Mutants of a nanobody against a Nudix hydrolase domain protein

Target, a Nudix hydrolase domain-containing protein from Actinomycetes: MTGRTRPGPRAADARPAAVLILFGDGPDGPDVLLLERAAELRSHASQPAFPGGAADATDADRAATALREAAEEVGLDPAGVEVLAVASPLYLQASHYLVTPVLAWWHTPCAVAPVDLAETSFVSRVPLAELADPVNRVMLRYAQGGLLSPAFQVHGMLVWGFTAGILDILLRLGGWERPWNHTAVVDYPPNAPRDERHHR

Starting nanobody (VHH): QLQLVESGGGLVQAGGSMRLSCAASGFTRTTYVGWHRQAPGKQRELVAKIFLEFTSYDDSVKGRFTISRDNTKNTVYLQMNSLKVEDTAVYYCAARPIFSPSRETYWGQGTQVTVSS

Structure prediction before any mutation:
């Protein structure tokens, strides 16, 4: 019985969404597909995420939402993908989305790349071994005085927030987790030289 | 190479319960496992599946059937409650080690479930 979370009254009007957790067996072993969304340059750096987005009226279910968004974002061919599991929705308070994680297997990989650079700046197959490597795992302090949460430094990305939370759980559930240093802290956003942040 | 052994089938009255087992020494948390069934004259259909701890069910069995995994016994179970005559079928365990080089699906021999009215 995995559905122990109940939606609260606030979740009842949350917008439905899905993310695709796409496992594959790439050149560097078992991997998962991540992308980095293009940032609004006013205030925030690009953030790594699973492919995904808001549900569309044309989606038959949340697996369809995840696959459609991945095709739109990175050119994923859904014919090469098998859905393995559809997890219980997770309420993401910051965006007021009810996000369904869709776990899938990439049995027939295709080339992927950002379809629209205004929306997606980067896409990468990230080896699970790199995510599990203790040297790549840190605790992140978001904003001054913020709470600490698990994060990953992989492939030139700082993976944090909802995405890192899912990855952290998946490493544990899959038996891939290795002991790592929970006292190594990284601040986000990082302190930058003055001329890089002079108009902030 | 997985060799799957199903067990637990047999005859049960409608409204009754039954638990099927599927065992293999090579099961891991990342082995994708599904229970399928084939009624006489019908196509084989997926009934329930499990990957890691995540499960899904065909609409015809939701709320009545539960798939579960015991990694210490290398066994996947299908608990079938509130059985109906239309649940009568041969039940097959299918498994695929997701991160195996072969990526083959392995099938058991099947176990008969007969629900009498």
């Amino acid at each position: 019985m995995t559905g122990r979370t109940r939606p609260g009254p606030r979740a009842a009007d949350a917008r439905p969404a899905a993310v695709l957790i796409l496992f594959g067996d790439g050149p560097d072993g078992p991997d998962v597909l991540l992308l980095e969304r293009a940032a609004e340059l006013r205030s925030h750096a690009s953030q790594p995420a699973f492919p995904g987005g808001a549900a569309d009226a044309t989606d038959a279910d949340r697996a369809a939402t995840a696959l459609r968004e991945a095709a739109e974002e990175v050119g994923l061919d859904p014919a090469g993908v098998e859905v393995l599991a559809v997890a219980s929705p997770l309420y993401l308070q910051a965006s007021h989305y009810l996000v369904t994680p869709v776990l899938a297997w990439w049995h027939t990989p295709c080339a992927v790349a950002p379809v629209d650079l205004a929306e997606t700046s980067f896409v990468s197959r990230v080896p699970l071994a790199e995510l599990a490597d203790p040297v790549n795992r840190v605790m992140l302090r978001y904003a001054q005085g913020g709470l600490l949460s698990p994060a990953f430094q992989v492939h030139g990305m700082l993976v944090w927030g909802f995405t890192a939370g899912i990855l952290d759980i998946l490493l544990r559930l899959g038996g891939w987790e290795r002991p790592w240093n929970h006292t190594a802290v990284v601040d986000y956003p990082p302190n930058a030289p003055r001329d890089e942040r002079h108009h902030r | 190479q997985l060799q799957l052994v199903e067990s637990g089938g047999g005859l049960v009255q409608a409204g009754g319960s039954m638990r099927l087992s599927c065992a293999a020494s090579g099961f891991t948390r990342t082995t994708y496992v599904g229970w399928h069934r084939q009624a006489p004259g019908k196509q084989r259909e997926l009934v329930a599946k499990i990957f890691l701890e995540f499960t899904s069910y065909d609409d015809s069995v939701k709320g009545r059937f539960t798939i579960s995994r015991d990694n210490t016994k290398n066994t996947v179970y299908l608990q079938m409650n509130s059985l109906k005559v239309e649940d009568t079928a041969v039940y097959y365990c299918a498994a695929r080690p997701i991160f195996s080089p072969s990526r083959e699906t392995y099938w058991g021999q099947g176990t008969q479930v007969t629900v009498s009215s």

The site was largely hydrophobic. Target strands supplied F23, the stretch from E82 to V86, L103 and W105, beside a helix carrying L173 and G174 and a loop carrying W176. All three binding loops of the nanobody (the CDRs) reached it. Numbering is sequential along each chain, with no antibody scheme, and residues belong to the binder unless marked as the target's.

All structures and binding outcomes were computational estimates, and none was measured. Each mutant was made from the baseline, the best design up to that point, and compared with it.

Changing E to D at position 53 in CDR2 was predicted to be tolerated, with affinity about the same. E53 had rested against target L173, which the shorter aspartate only grazed. The charge was preserved, and the lost reach seemed to matter little. The starting design remained the baseline.

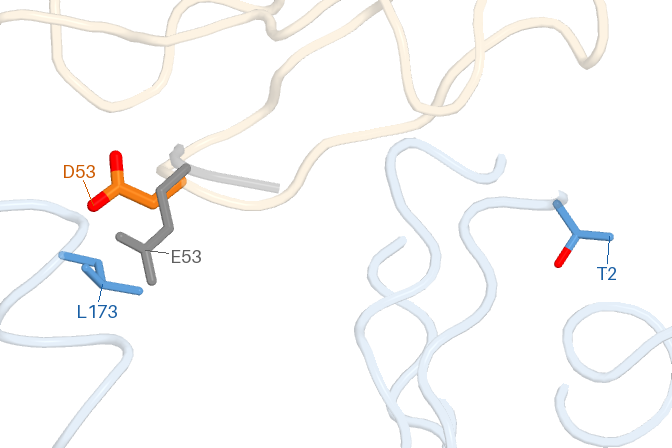
E to D at position 53 near target T2 and L173, with the old side chain in gray, the new one in orange and target residues in blue. Each close-up shows one of several predicted models, with close polar atoms joined by dashes; some don't hold up in repeat predictions, and the text doesn't count them.

Y to N at position 32 in CDR1, with L to S at position 52 in CDR2, was predicted to weaken binding greatly. Y32 had lain against target L84, and L52 against target L173. The mutant could not be placed reliably, so its contacts were unknown. Small polar side chains would plausibly cover those leucines poorly, though this mutant alone could not apportion the loss. It was set aside.

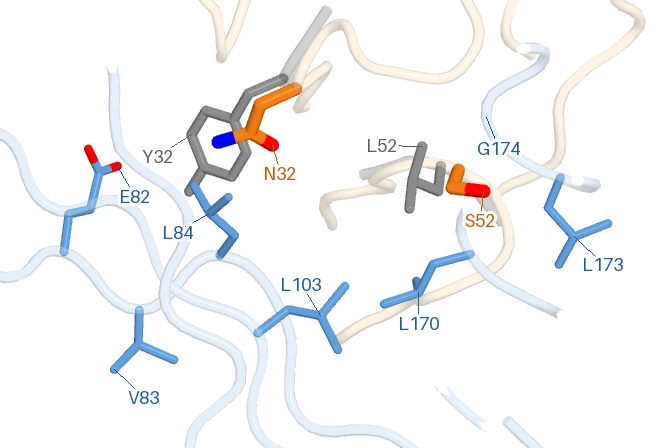
L to S at position 52 and Y to N at position 32, with target residues including L84, L103 and L173.

When Y to N at position 32 was paired with T to A at position 55, predicted affinity rose. N32 only brushed target E82 and L84, and A55 gave up the threonine's faint contact with target V86. Elsewhere, F99 in CDR3 gained packing against target G24. The thinner contacts at the mutated positions did not explain the gain, but the result suggested that S52 had been the main liability in the previous mutant. Both mutations entered the baseline.

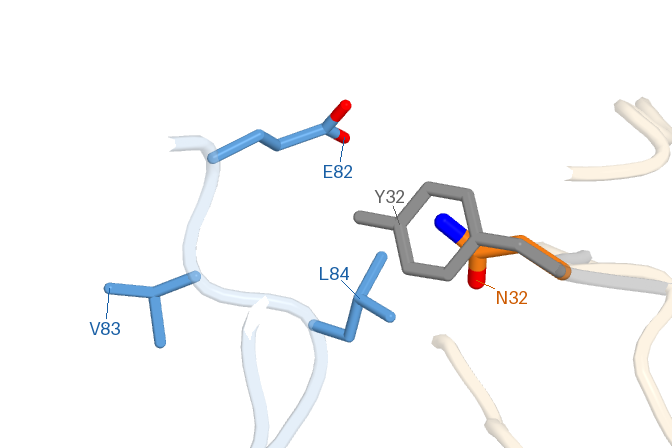
Y to N at position 32 beside target E82, V83 and L84.

L to R at position 52, with S to K at position 100 in CDR3, gave a far lower predicted affinity. Beforehand, L52 had met target L173 and S100 had skimmed target W105; afterwards, no dependable binding arrangement emerged. A charge at position 52 may suit its hydrophobic surroundings badly, although the lysine could also have contributed. Neither mutation was kept.

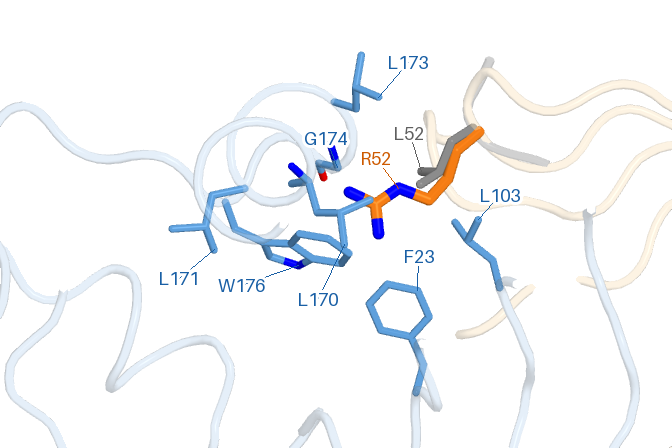
L to R at position 52, overlaid on the earlier design's pose, with target residues including F23, L170, L173 and W176.

T to I at position 30, together with N to Y at position 32, was predicted to be very damaging. T30 had leaned on target W176, whereas I30 found no lasting partner, and F99 lost target G24. The restored Y32 covered target L84 and hydrogen-bonded to target E82. Suspicion therefore fell on the isoleucine, though it was not tested alone. The baseline stood.

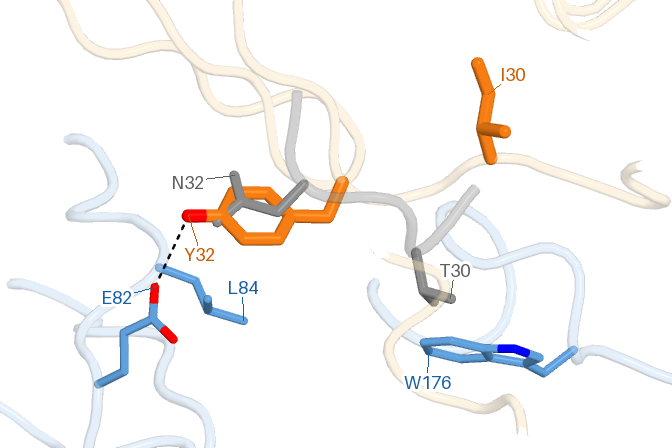
N to Y at position 32 and T to I at position 30, with target E82, L84 and W176.

The next mutant combined L to Q at position 52, E to M at position 53 and I to F at position 98, and predicted affinity fell steeply. L52 and E53 had both touched target L173, while I98 had bridged target L84 and W105. The new complex was too uncertain to read. Added polarity at 52 or crowding at 98 were possible causes, inseparable here from the methionine, and all three mutations were dropped.

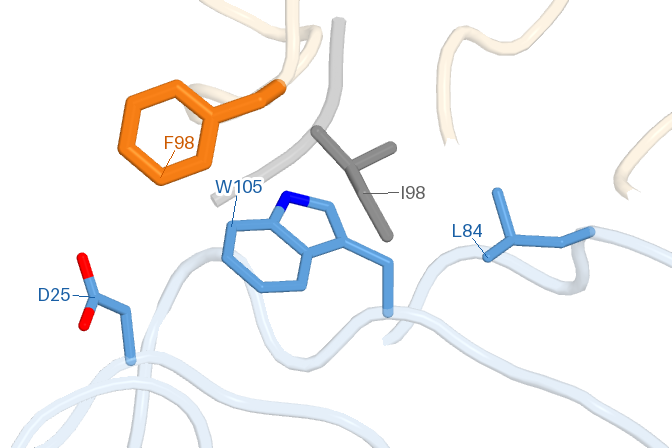
I to F at position 98, overlaid on the earlier design's pose, with target D25, L84 and W105.

S to A at position 100 left predicted affinity essentially unchanged. The serine's marginal contact with target W105 disappeared, as did the packing of F99 against target G24. Neither the hydroxyl nor that packing appeared to contribute much. The baseline retained S100.

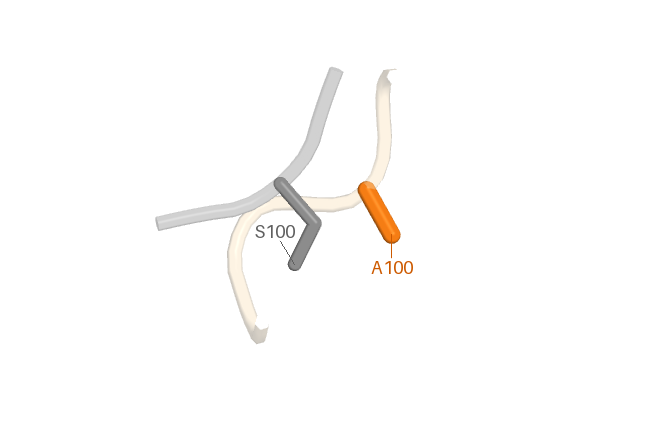
S to A at position 100, with no target residue near enough to be drawn.

S to N at position 56 in CDR2 was predicted to strengthen binding. The serine had made no consistent contact. The asparagine settled against target A85 and V86 and hydrogen-bonded to the backbone of the latter, while F54 picked up target M1. Its amide reaches farther than a serine hydroxyl, which probably let it engage a main-chain group on the target strand. N56 was carried forward.

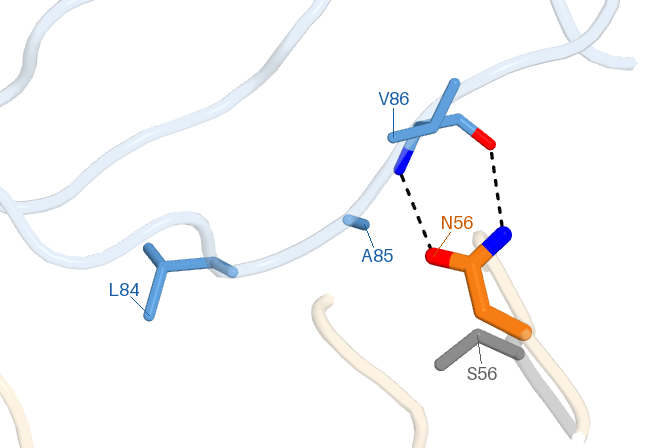
S to N at position 56 alongside target L84, A85 and V86.

With F to L at position 54 and F to W at position 99, predicted affinity was much lower. F54 had reached target M1, A87, L103, L170 and L173. The leucine touched target A85, A87 and L103 but no longer met the helix. W99 kept most of the phenylalanine's partners, added target D25 and L128, and hydrogen-bonded to the backbone of target G24. The shortened reach at 54 was a likely cost, though the bulkier tryptophan may have carried its own. The pair was discarded.

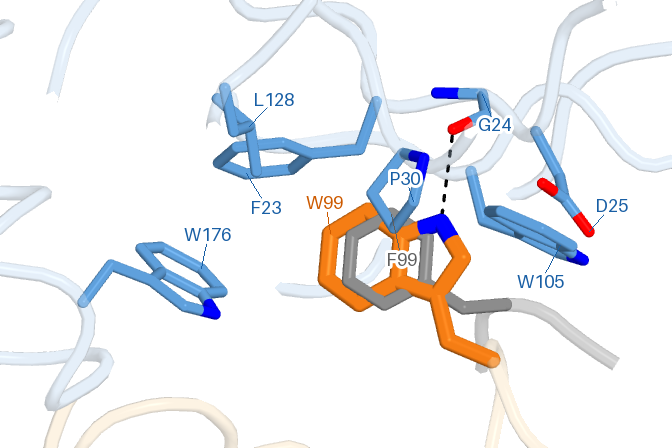
F to W at position 99 among target F23, G24, D25, P30, W105, L128 and W176.

Mutating S to R at position 100 was predicted to weaken binding. Where serine had hardly touched target W105, arginine formed a salt bridge and a backbone hydrogen bond with target D25. Neighbouring contacts shifted too: R96 and I98 gained interactions with target W105, F99 exchanged target W105 for target D25, and R103 lost its packing against target H107. Disturbing the aromatic contact of F99 may have outweighed the new charge pair. The baseline did not change.

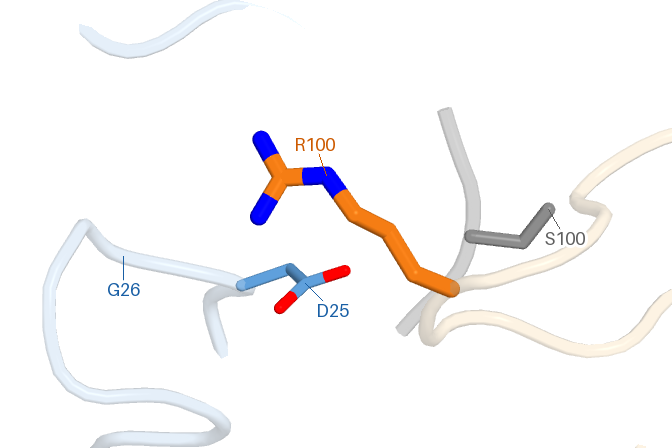
S to R at position 100 near target D25 and G26.

F to T at position 54 lowered predicted affinity sharply. Threonine reached only target V86 and A87, abandoning the hydrophobic cluster of target L103, L170 and L173. N32 also lost its packing against target L84, and N56 against target V86. As a single mutation, this was the clearest sign that position 54 needed a large nonpolar side chain spanning strand and helix. F54 stayed.

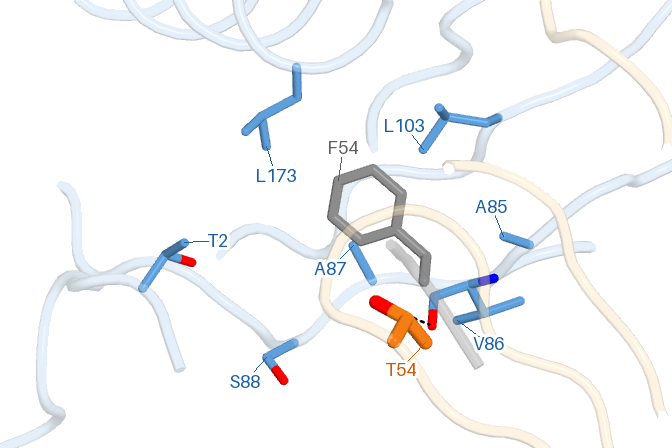
F to T at position 54, with target residues including V86, A87, L103 and L173.

N to Y at position 32, S to G at position 100 and S to N at position 102 were together predicted to be advantageous. Y32 lay against target L84, as N32 had in this baseline, and position 102 had no stable contact before or after. G100 made a backbone hydrogen bond to target D25, which also gained packing from F99 and a salt bridge from R103. R103 traded target H107 for target W105, while R29 lost target G175 and F99 lost target G24. Glycine's flexibility may have let CDR3 approach the aspartate while keeping F99 on target W105, as arginine had not. No mutation could be credited alone, and all three joined the baseline.

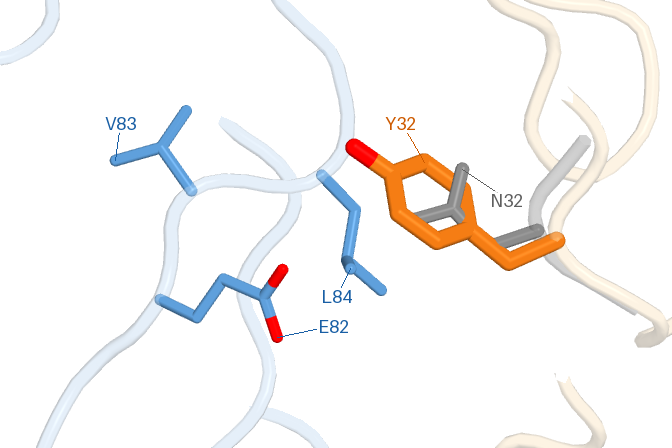
N to Y at position 32 next to target E82, V83 and L84.

K to F at position 49, with R to K at position 103, was predicted to be severely damaging. K49 had donated a hydrogen bond to the backbone of target L84, whereas phenylalanine could only rest against that residue. K103 preserved the salt bridge to target D25 and the contact with target W105, although F99 slipped off target D25. The missing hydrogen bond at 49 looked the likelier cause. Neither mutation was adopted.

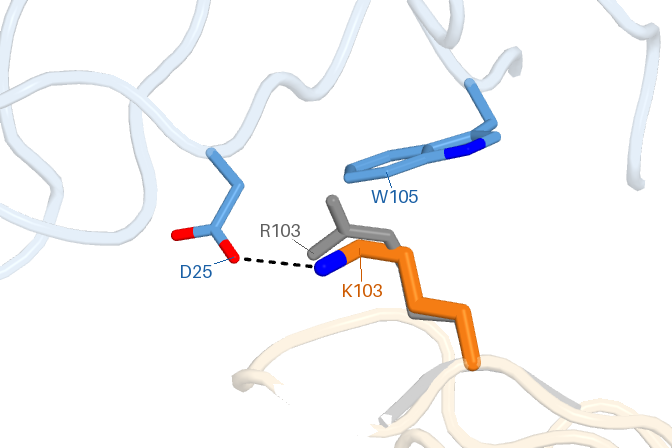
R to K at position 103 with target D25 and W105.

After R to Q at position 29, T to F at position 30 and N to S at position 56, predicted affinity fell. Q29 still touched the helix but lacked the arginine's hydrogen bond to the backbone of target L173. S56 lost the bond to target V86, and K49 lost its own to target L84. F30 spread from target W176 onto target F23, L128 and G174, and F54, R96 and I98 gained contacts, but F99 came away from target W105 and W176. The added packing apparently did not repay these losses, and the baseline held.

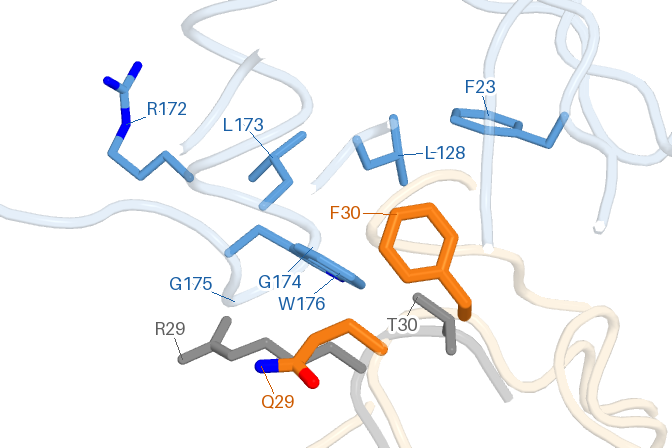
T to F at position 30 and R to Q at position 29, with target residues including F23, L128, L173, G174 and W176.

R to Q at position 29 and N to S at position 56, with T30 left in place, also gave a lower predicted affinity. Q29 touched only target G174, S56 had no regular partner, and the hydrogen bonds to the backbones of target L173, V86 and L84 were again absent. This pair thus sufficed for a loss without F30, consistent with the earlier benefit of N56, though the share due to position 29 stayed unresolved. It was not retained.

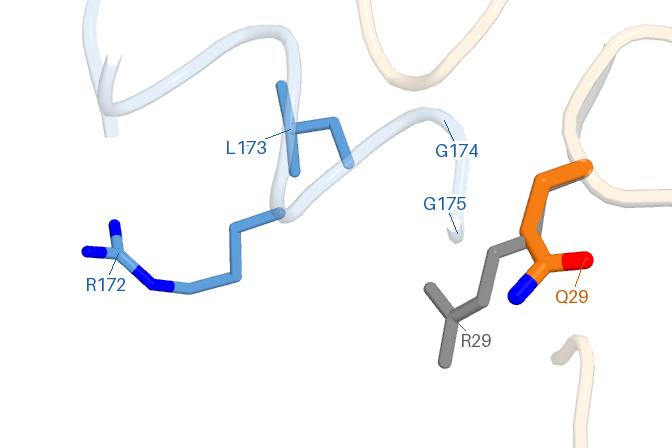
R to Q at position 29 near target R172, L173, G174 and G175.

R to F at position 103 was predicted to be damaging. The ring maintained contact with target W105 but could not replace the salt bridge to target D25, and F99 lost touch with that aspartate as well. Positive charge seemed to add something here that packing could not, and R103 remained.

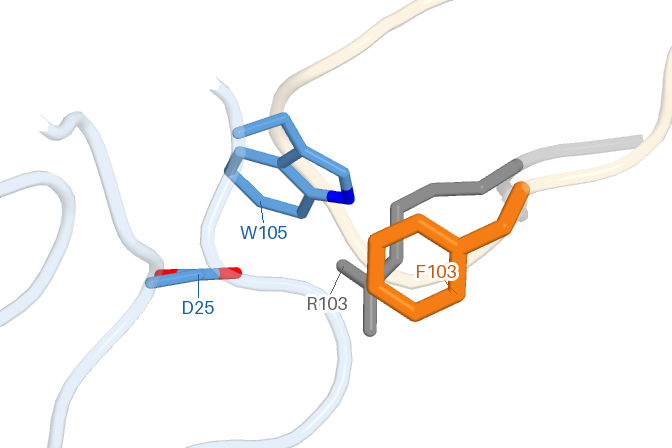
R to F at position 103 beside target D25 and W105.

R to Y at position 29, F to V at position 54 and I to A at position 98 were jointly predicted to weaken binding by a wide margin. Y29 lay over target G174 and G175 without the backbone hydrogen bond. V54 fell short of target L103 and L173, and A98 kept target L84 but not target W105. F51 lost target F23 and F99 lost target D25 and P30, while L52 gained target F23 and R103 paired with target E82. Shrinking two hydrophobic side chains probably hollowed out the interface, in line with the other substitutions at 54. The baseline was kept.

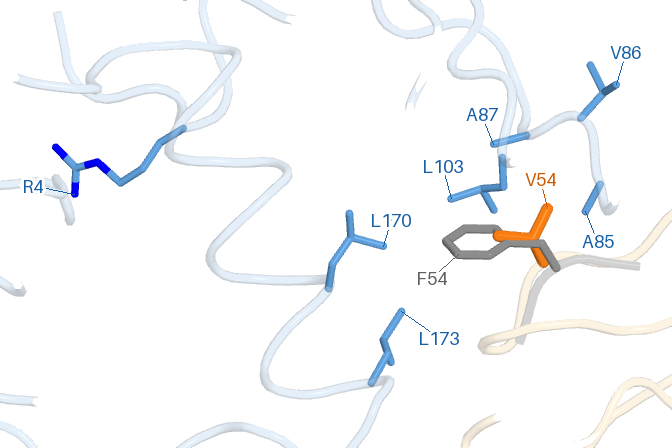
F to V at position 54, with target residues including A85, A87, L103 and L173.

The best design of the series differed from the start by T to A at position 55, S to N at position 56, S to G at position 100 and S to N at position 102, with position 32 back at tyrosine. Its predicted affinity was far higher than the starting design's, and its interface was modelled with confidence.

Final nanobody: QLQLVESGGGLVQAGGSMRLSCAASGFTRTTYVGWHRQAPGKQRELVAKIFLEFANYDDSVKGRFTISRDNTKNTVYLQMNSLKVEDTAVYYCAARPIFGPNRETYWGQGTQVTVSS

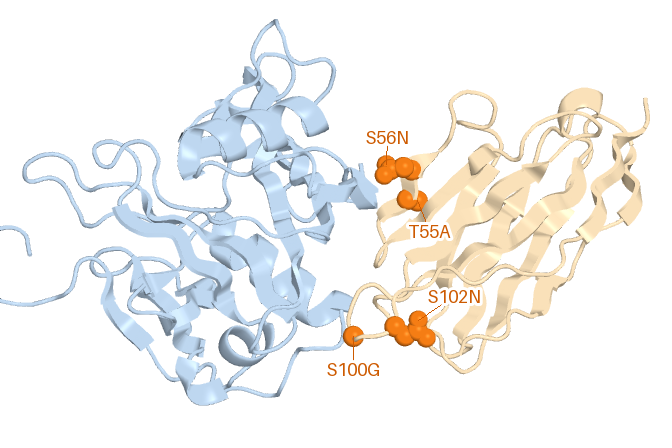
The whole final complex, with the target in pale blue, the binder in pale orange and side chains that differ from the start as orange spheres.

Overall, the predictions favored a well-filled hydrophobic centre: a large aromatic at 54 reaching target L103 and L173, leucine at 52 against target L173, and I98 and F99 around target W105. F51, never mutated, covered target F23, L84 and L103. Among these positions, only 54 was tested alone. Around that centre they favored polar side chains long enough to hydrogen-bond to the target backbone, most clearly N56 and probably K49 and R29. Near target D25 they favored a positive charge at 103 and a small residue at 100. Position 53 tolerated a shorter acid, and both tyrosine and asparagine at 32 appeared in improved mutants.

The predictions argued against shrinking F54, placing polar or charged residues at 52, and putting long basic side chains at 100. Mutants with larger hydrophobic residues at 30 also fared poorly, though always alongside other mutations. Extra contacts were not favored when they came at the expense of the central packing or the backbone hydrogen bonds.